User: The target is the asymmetrical bis(5'-nucleosyl)-tetraphosphatase from Planctomycetia: MAALREKQPVSCGILLFRKHKGRKQFLLMEHARRWDLPKGHVDPGETELQCALREFEEETGIDRTEIKLRKKFLYEDSYPVKNWKGRGADVDKRLVIFLAKLKRGVSGKVVPTEHLGYRWVDWDPPHDIQEKTINPLLEQVARFIRQQRKKNKKAKK

The starting design is a 64-residue minibinder: QPLTEAMLEELRAKLIRERPAYAAEQLAKGLYDPDDPESEFELDQEMKRLMRAYKRKLLERAAQ

How does it sit?

Reply: Binder helix 1 lies along the target stretch from Lys109 to Leu116. Helix 2 sets Phe41 against target Ser11, Lys39 and Lys93, amid salt bridges. All structures and binding outcomes here are computed, not measured.

User: What do Pro37Tyr and Glu40Gln do together?

Reply: In helix 2, Pro37 grazes target Arg34, and Glu40 pairs with target Arg33. The design is predicted to improve binding and becomes the running best. Tyr37 rests against target Arg34, Asp36 and Lys132 and hydrogen-bonds to Asp36, Lys39 and Thr133, while Gln40 meets both arginines. Tyrosine probably fills a polar recess, though neither substitution is isolated.

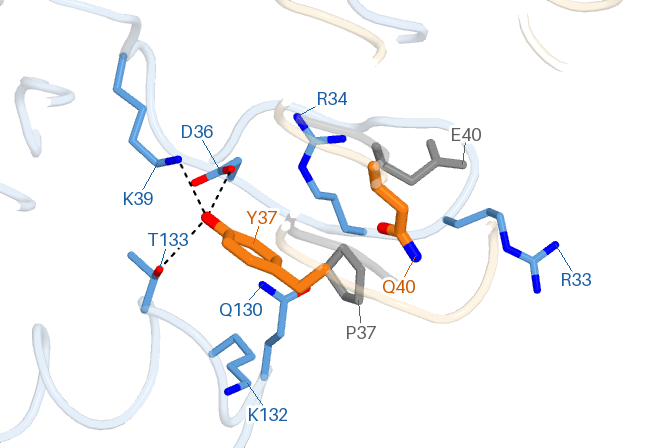
Pro37Tyr and Glu40Gln, old side chains gray and new orange, with target Arg33, Arg34, Asp36, Lys39 and Thr133 in blue. Here and below, any dashes link polar atoms that lie close in one sampled model; the description keeps to bonds found in a majority of the models.

User: And Leu15Tyr?

Reply: Leu15, in helix 1, lies against target Glu114. With tyrosine the design is more likely to bind, by the model, so it is kept. Tyr15 has the same partner, and its polar-tipped ring may suit that charged surface better.

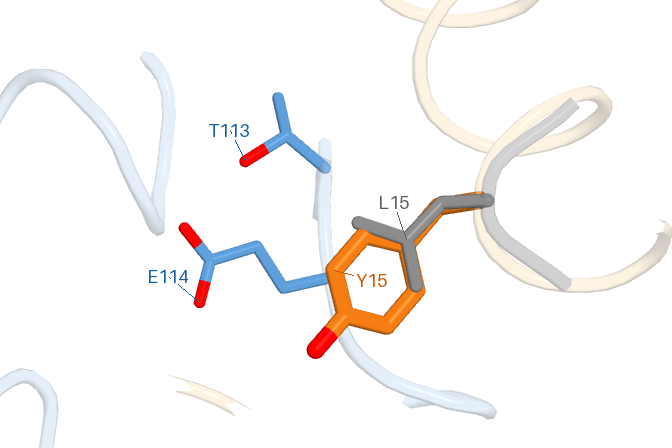
Leu15Tyr beside target Thr113 and Glu114.

User: What about Tyr15Leu with Gln40Glu?

Reply: Tyr15 contacts target Glu114; Gln40 contacts target Arg33 and Arg34, its backbone hydrogen-bonding to the latter. The pair is predicted to impair binding greatly and is dropped. Leu15 only brushes target Thr113, Glu40 forms a salt bridge with target Arg34, and binder Tyr37 loses its bond to target Thr133. Undoing the favorable Tyr15 likely explains some of the loss.

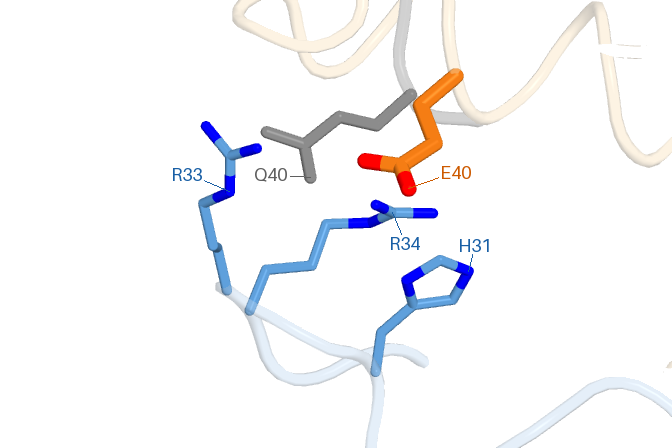
Gln40Glu near target His31, Arg33 and Arg34.

User: How does Gln45Thr fare?

Reply: Gln45, in helix 2, lies over target Gly40 and His41 and hydrogen-bonds to the His41 backbone. Threonine is predicted to impair binding, so glutamine stays. Thr45 still touches His41 but seems too short to reach its backbone.

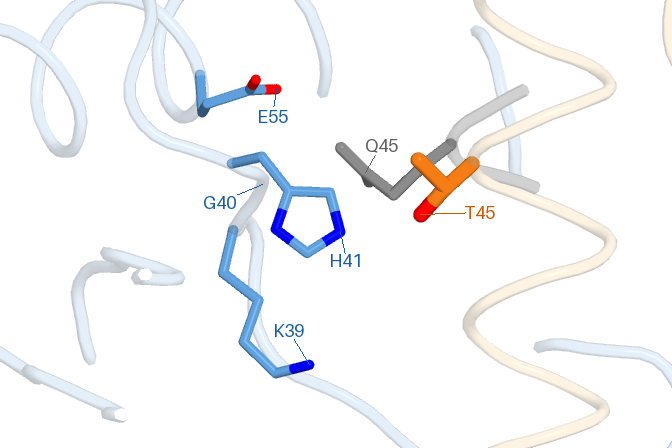
Gln45Thr beside target Gly40 and His41.

User: And Leu8Ala?

Reply: Leu8, in helix 1, leans on target Val111 and Thr113. Alanine is predicted to improve binding and joins the running best. It only skims that loop, while binder Phe41 gains contact with target Lys93. A smaller side chain may let the helices settle better, though the local contacts don't explain the gain.

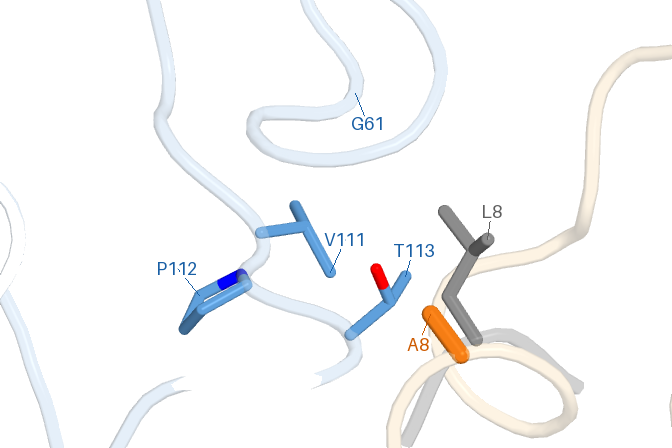
Leu8Ala with target Val111, Pro112 and Thr113.

User: What does Ile16Leu do?

Reply: Ile16, in helix 1, rests on target Leu116. Predicted binding is essentially unchanged, and isoleucine stays. Leucine makes the same contact, suggesting that either hydrophobic shape serves.

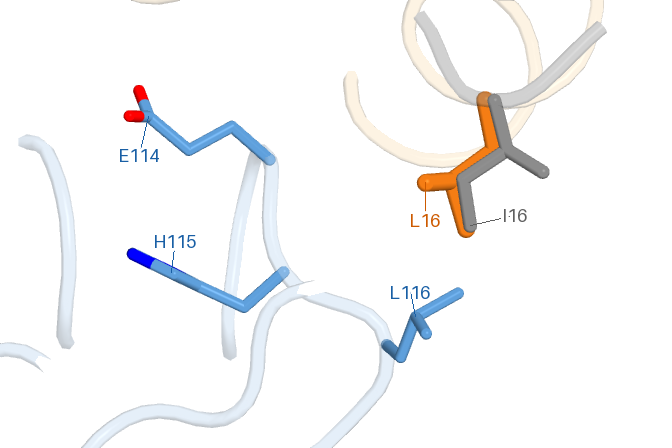
Ile16Leu near target His115 and Leu116.

User: What about Arg12Ser with Lys48Met?

Reply: Arg12, in helix 1, lies on target Pro112 and Thr113 and hydrogen-bonds to the backbone of His115 and Leu116. Lys48, in helix 2, forms salt bridges with target Glu55, Glu59 and Glu114. This design is far less likely to bind, by the model, and is discarded. It has no reliable placement from which to read contacts. Serine presumably lacks the reach and methionine the charge, but their effects can't be separated.

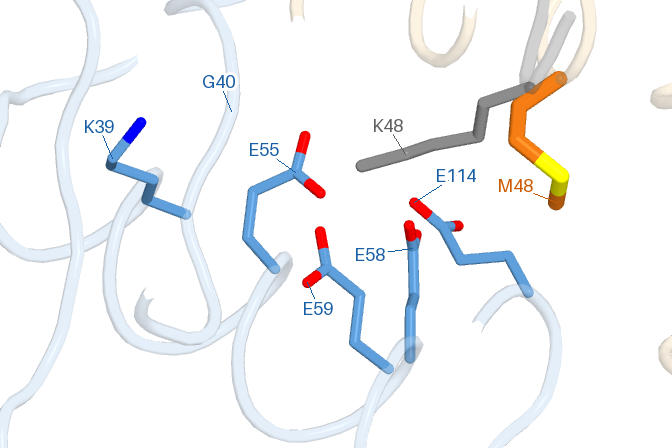
Lys48Met laid onto the earlier design's pose, with target Glu55, Glu59 and Glu114.

User: And Phe41Arg with Gln45Arg?

Reply: Phe41 nestles among target Ser11, Lys39, Gly40, His41 and Lys93, and binder Gln45 bonds to the target's His41 backbone. Together the substitutions are predicted to impair binding, and neither is kept. Arg41 hydrogen-bonds to target Tyr79 but sits near Arg34, Lys39 and Lys93. Binder Arg45 loses the backbone bond and also approaches target Lys93. Repulsion between positive charges is a likely cause.

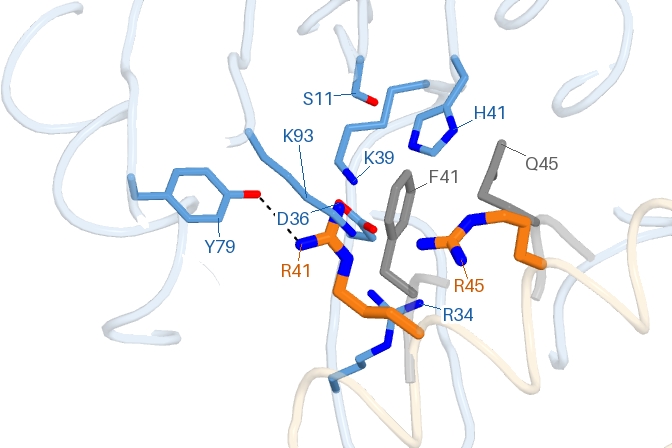
Phe41Arg and Gln45Arg among target Arg34, Lys39, His41, Tyr79 and Lys93.

User: How do Glu38Ile and Asp44Ser fare?

Reply: Both are in helix 2. Glu38 hydrogen-bonds to target Tyr79, touches Val81 and pairs with Lys93. Binder Asp44 hydrogen-bonds to target His31 and pairs with Arg34. The design is predicted to impair binding severely and is set aside. No dependable bound arrangement emerges, perhaps because acids that complement a basic surface are gone.

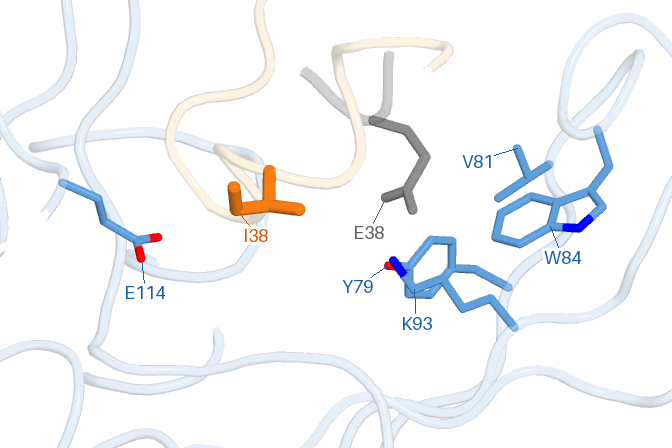
Glu38Ile laid onto the earlier design's pose, with target Tyr79, Val81 and Lys93.

User: And Lys55Arg?

Reply: Lys55, late in helix 2, makes only glancing contact with target Glu58 in the running best. The design is about as likely to bind, by the model, so lysine remains. Arginine rests more fully against Glu58, apparently to little effect.

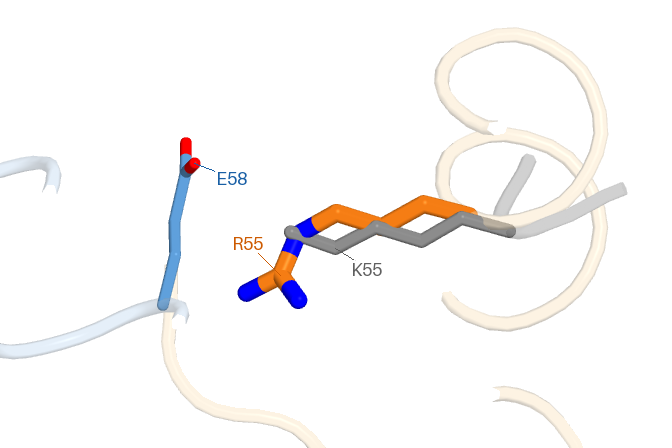
Lys55Arg beside target Glu58.

User: What about Gln40Asn?

Reply: Gln40 lies against target Arg34 and bonds to it through its own backbone. Predicted binding holds about level, and glutamine stays. The shorter asparagine hardly reaches Arg34, suggesting that this contact is dispensable.

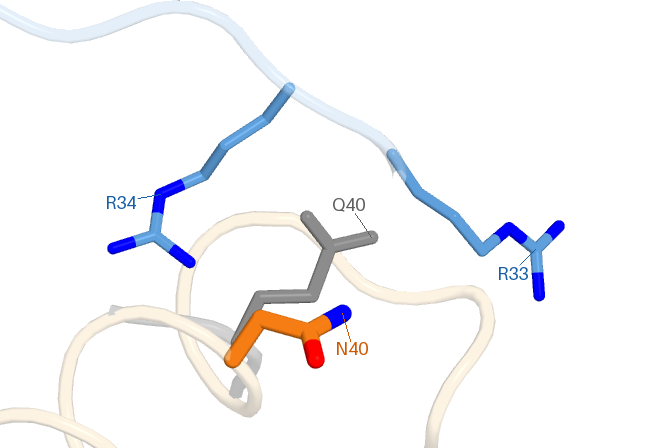
Gln40Asn with target Arg33 and Arg34.

User: What does Phe41Arg do alone?

Reply: The Phe41 ring sits against target Ser11, Lys39 through His41, and Lys93. Arginine is predicted to impair binding and is not adopted. It hydrogen-bonds to target Tyr79 and Thr133 but brings its charge near Lys39, and binder Tyr37 loses its hold on target Asp36. A neutral ring seems to suit this basic site better.

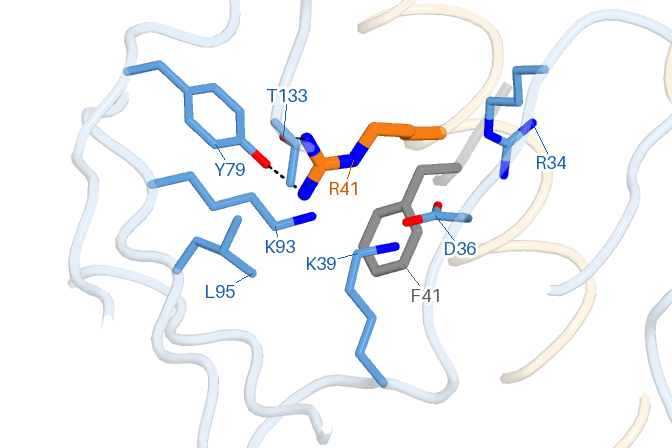
Phe41Arg among target Arg34, Asp36, Lys39, Tyr79 and Thr133.

User: And Glu38Ile alone?

Reply: Glu38 engages target Tyr79, Val81 and Lys93. With isoleucine the design is much less likely to bind, by the model, so glutamate stays. Ile38 touches Tyr79 without the hydrogen bond or the Lys93 salt bridge, and binder Tyr37 loses its bonds to target Asp36 and Lys39. The carboxylate probably anchors this end of helix 2.

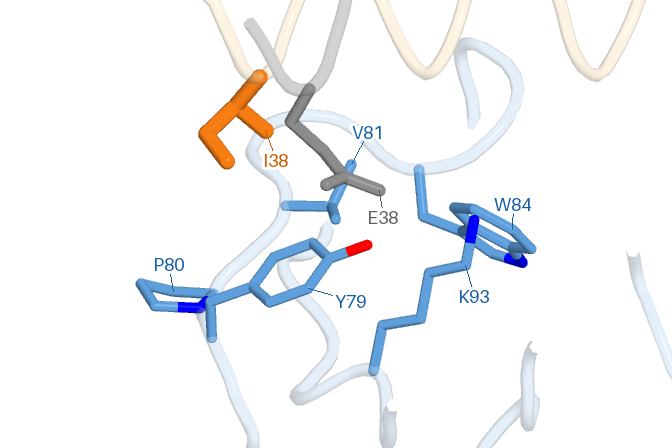
Glu38Ile beside target Tyr79, Val81 and Lys93.

User: What about Ala8Ile with Glu38Asp?

Reply: Ala8 skims target Val111 through Thr113, while Glu38 bonds to target Tyr79 and Lys93. The combination is predicted to impair binding sharply and is dropped. Asp38 keeps those partners and adds a salt bridge to target Lys132. Ile8 makes little contact, and binder Glu5, Leu11 and Arg12 lose their packing against target Val111, Thr113 and Pro112, respectively. The branched isoleucine may displace helix 1, though it isn't tested alone.

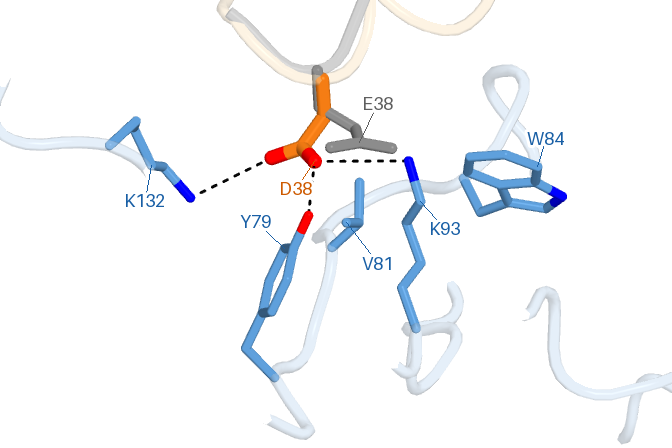
Glu38Asp with target Tyr79, Lys93 and Lys132.

User: How does Lys48Asn fare?

Reply: Lys48 sits among target Glu55, Glu59 and Glu114. By the model, this design is far less likely to bind, and lysine is retained. Asn48 hydrogen-bonds to Glu114, but the salt bridges vanish. This acidic cluster appears to need a long, positive side chain.

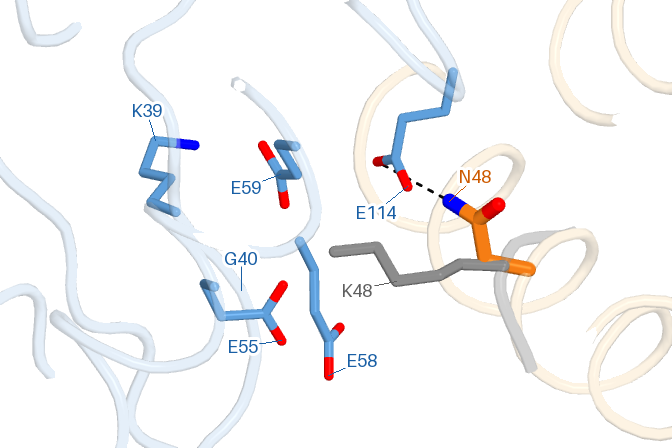
Lys48Asn among target Glu55, Glu59 and Glu114.

User: And Leu31Asp with Tyr37Pro?

Reply: Leu31, in the binder's loop, brushes target Lys85 and Gly86; Tyr37 hydrogen-bonds to target Asp36, Lys39 and Thr133. These substitutions are predicted to impair binding, and the running best stands. Asp31 just reaches target Lys85, and Pro37 only grazes target Arg34. Losing the tyrosine's network is the likelier cause, though Asp31 may contribute.

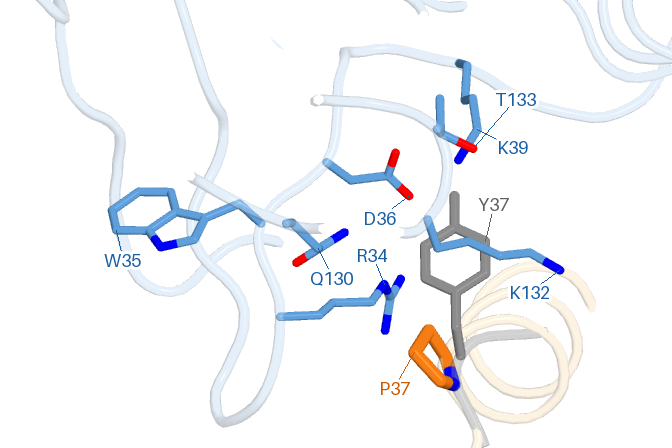
Tyr37Pro near target Arg34, Asp36, Lys39 and Thr133.

User: What do Glu5Pro and Glu38Asp do together?

Reply: Glu5, early in helix 1, pairs with target Lys109 and touches Val111; binder Glu38 holds target Tyr79 and Lys93. Predicted binding is about the same, so neither substitution is kept. Pro5 loses the salt bridge, while Asp38 keeps glutamate's partners and adds target Lys132. Unless the effects cancel, both are tolerated, which points toward Ile8 in the earlier Asp38 design.

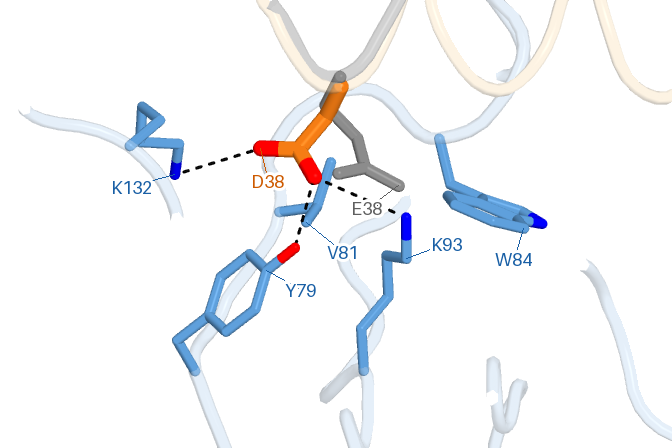
Glu38Asp beside target Tyr79, Val81, Lys93 and Lys132.

User: Which design is best overall?

Reply: It carries Leu8Ala, Leu15Tyr, Pro37Tyr and Glu40Gln: QPLTEAMAEELRAKYIRERPAYAAEQLAKGLYDPDDYESQFELDQEMKRLMRAYKRKLLERAAQ

By the model, it is far more likely to bind than the starting design, and its interface is predicted with confidence.

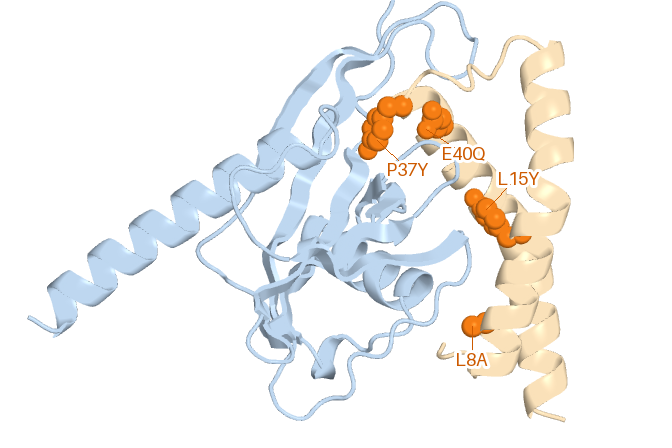
The final complex, target pale blue and binder pale orange, with the side chains from Leu8Ala, Leu15Tyr, Pro37Tyr and Glu40Gln as orange spheres.

User: What does this target want from a binder?

Reply: The predictions favor a helix 2 matched to the target's charges: an acid at 38 for target Tyr79 and Lys93, lysine at 48 for the glutamate cluster, and a neutral ring at 41 between the target's lysines. They also favor glutamine at 45 to reach the target backbone and, from paired substitutions only, tyrosine at 37.

On helix 1, they favor a small residue at 8 and tyrosine at 15. Binder Arg12 and Asp44 look worth keeping, though neither is changed alone, while positions 16, 40 and 55 tolerate similar side chains of unchanged charge. The predictions argue against removing the charge at 38 or 48, shortening 45, adding bulk at 8, or putting arginine at 41 beside the target's basic residues.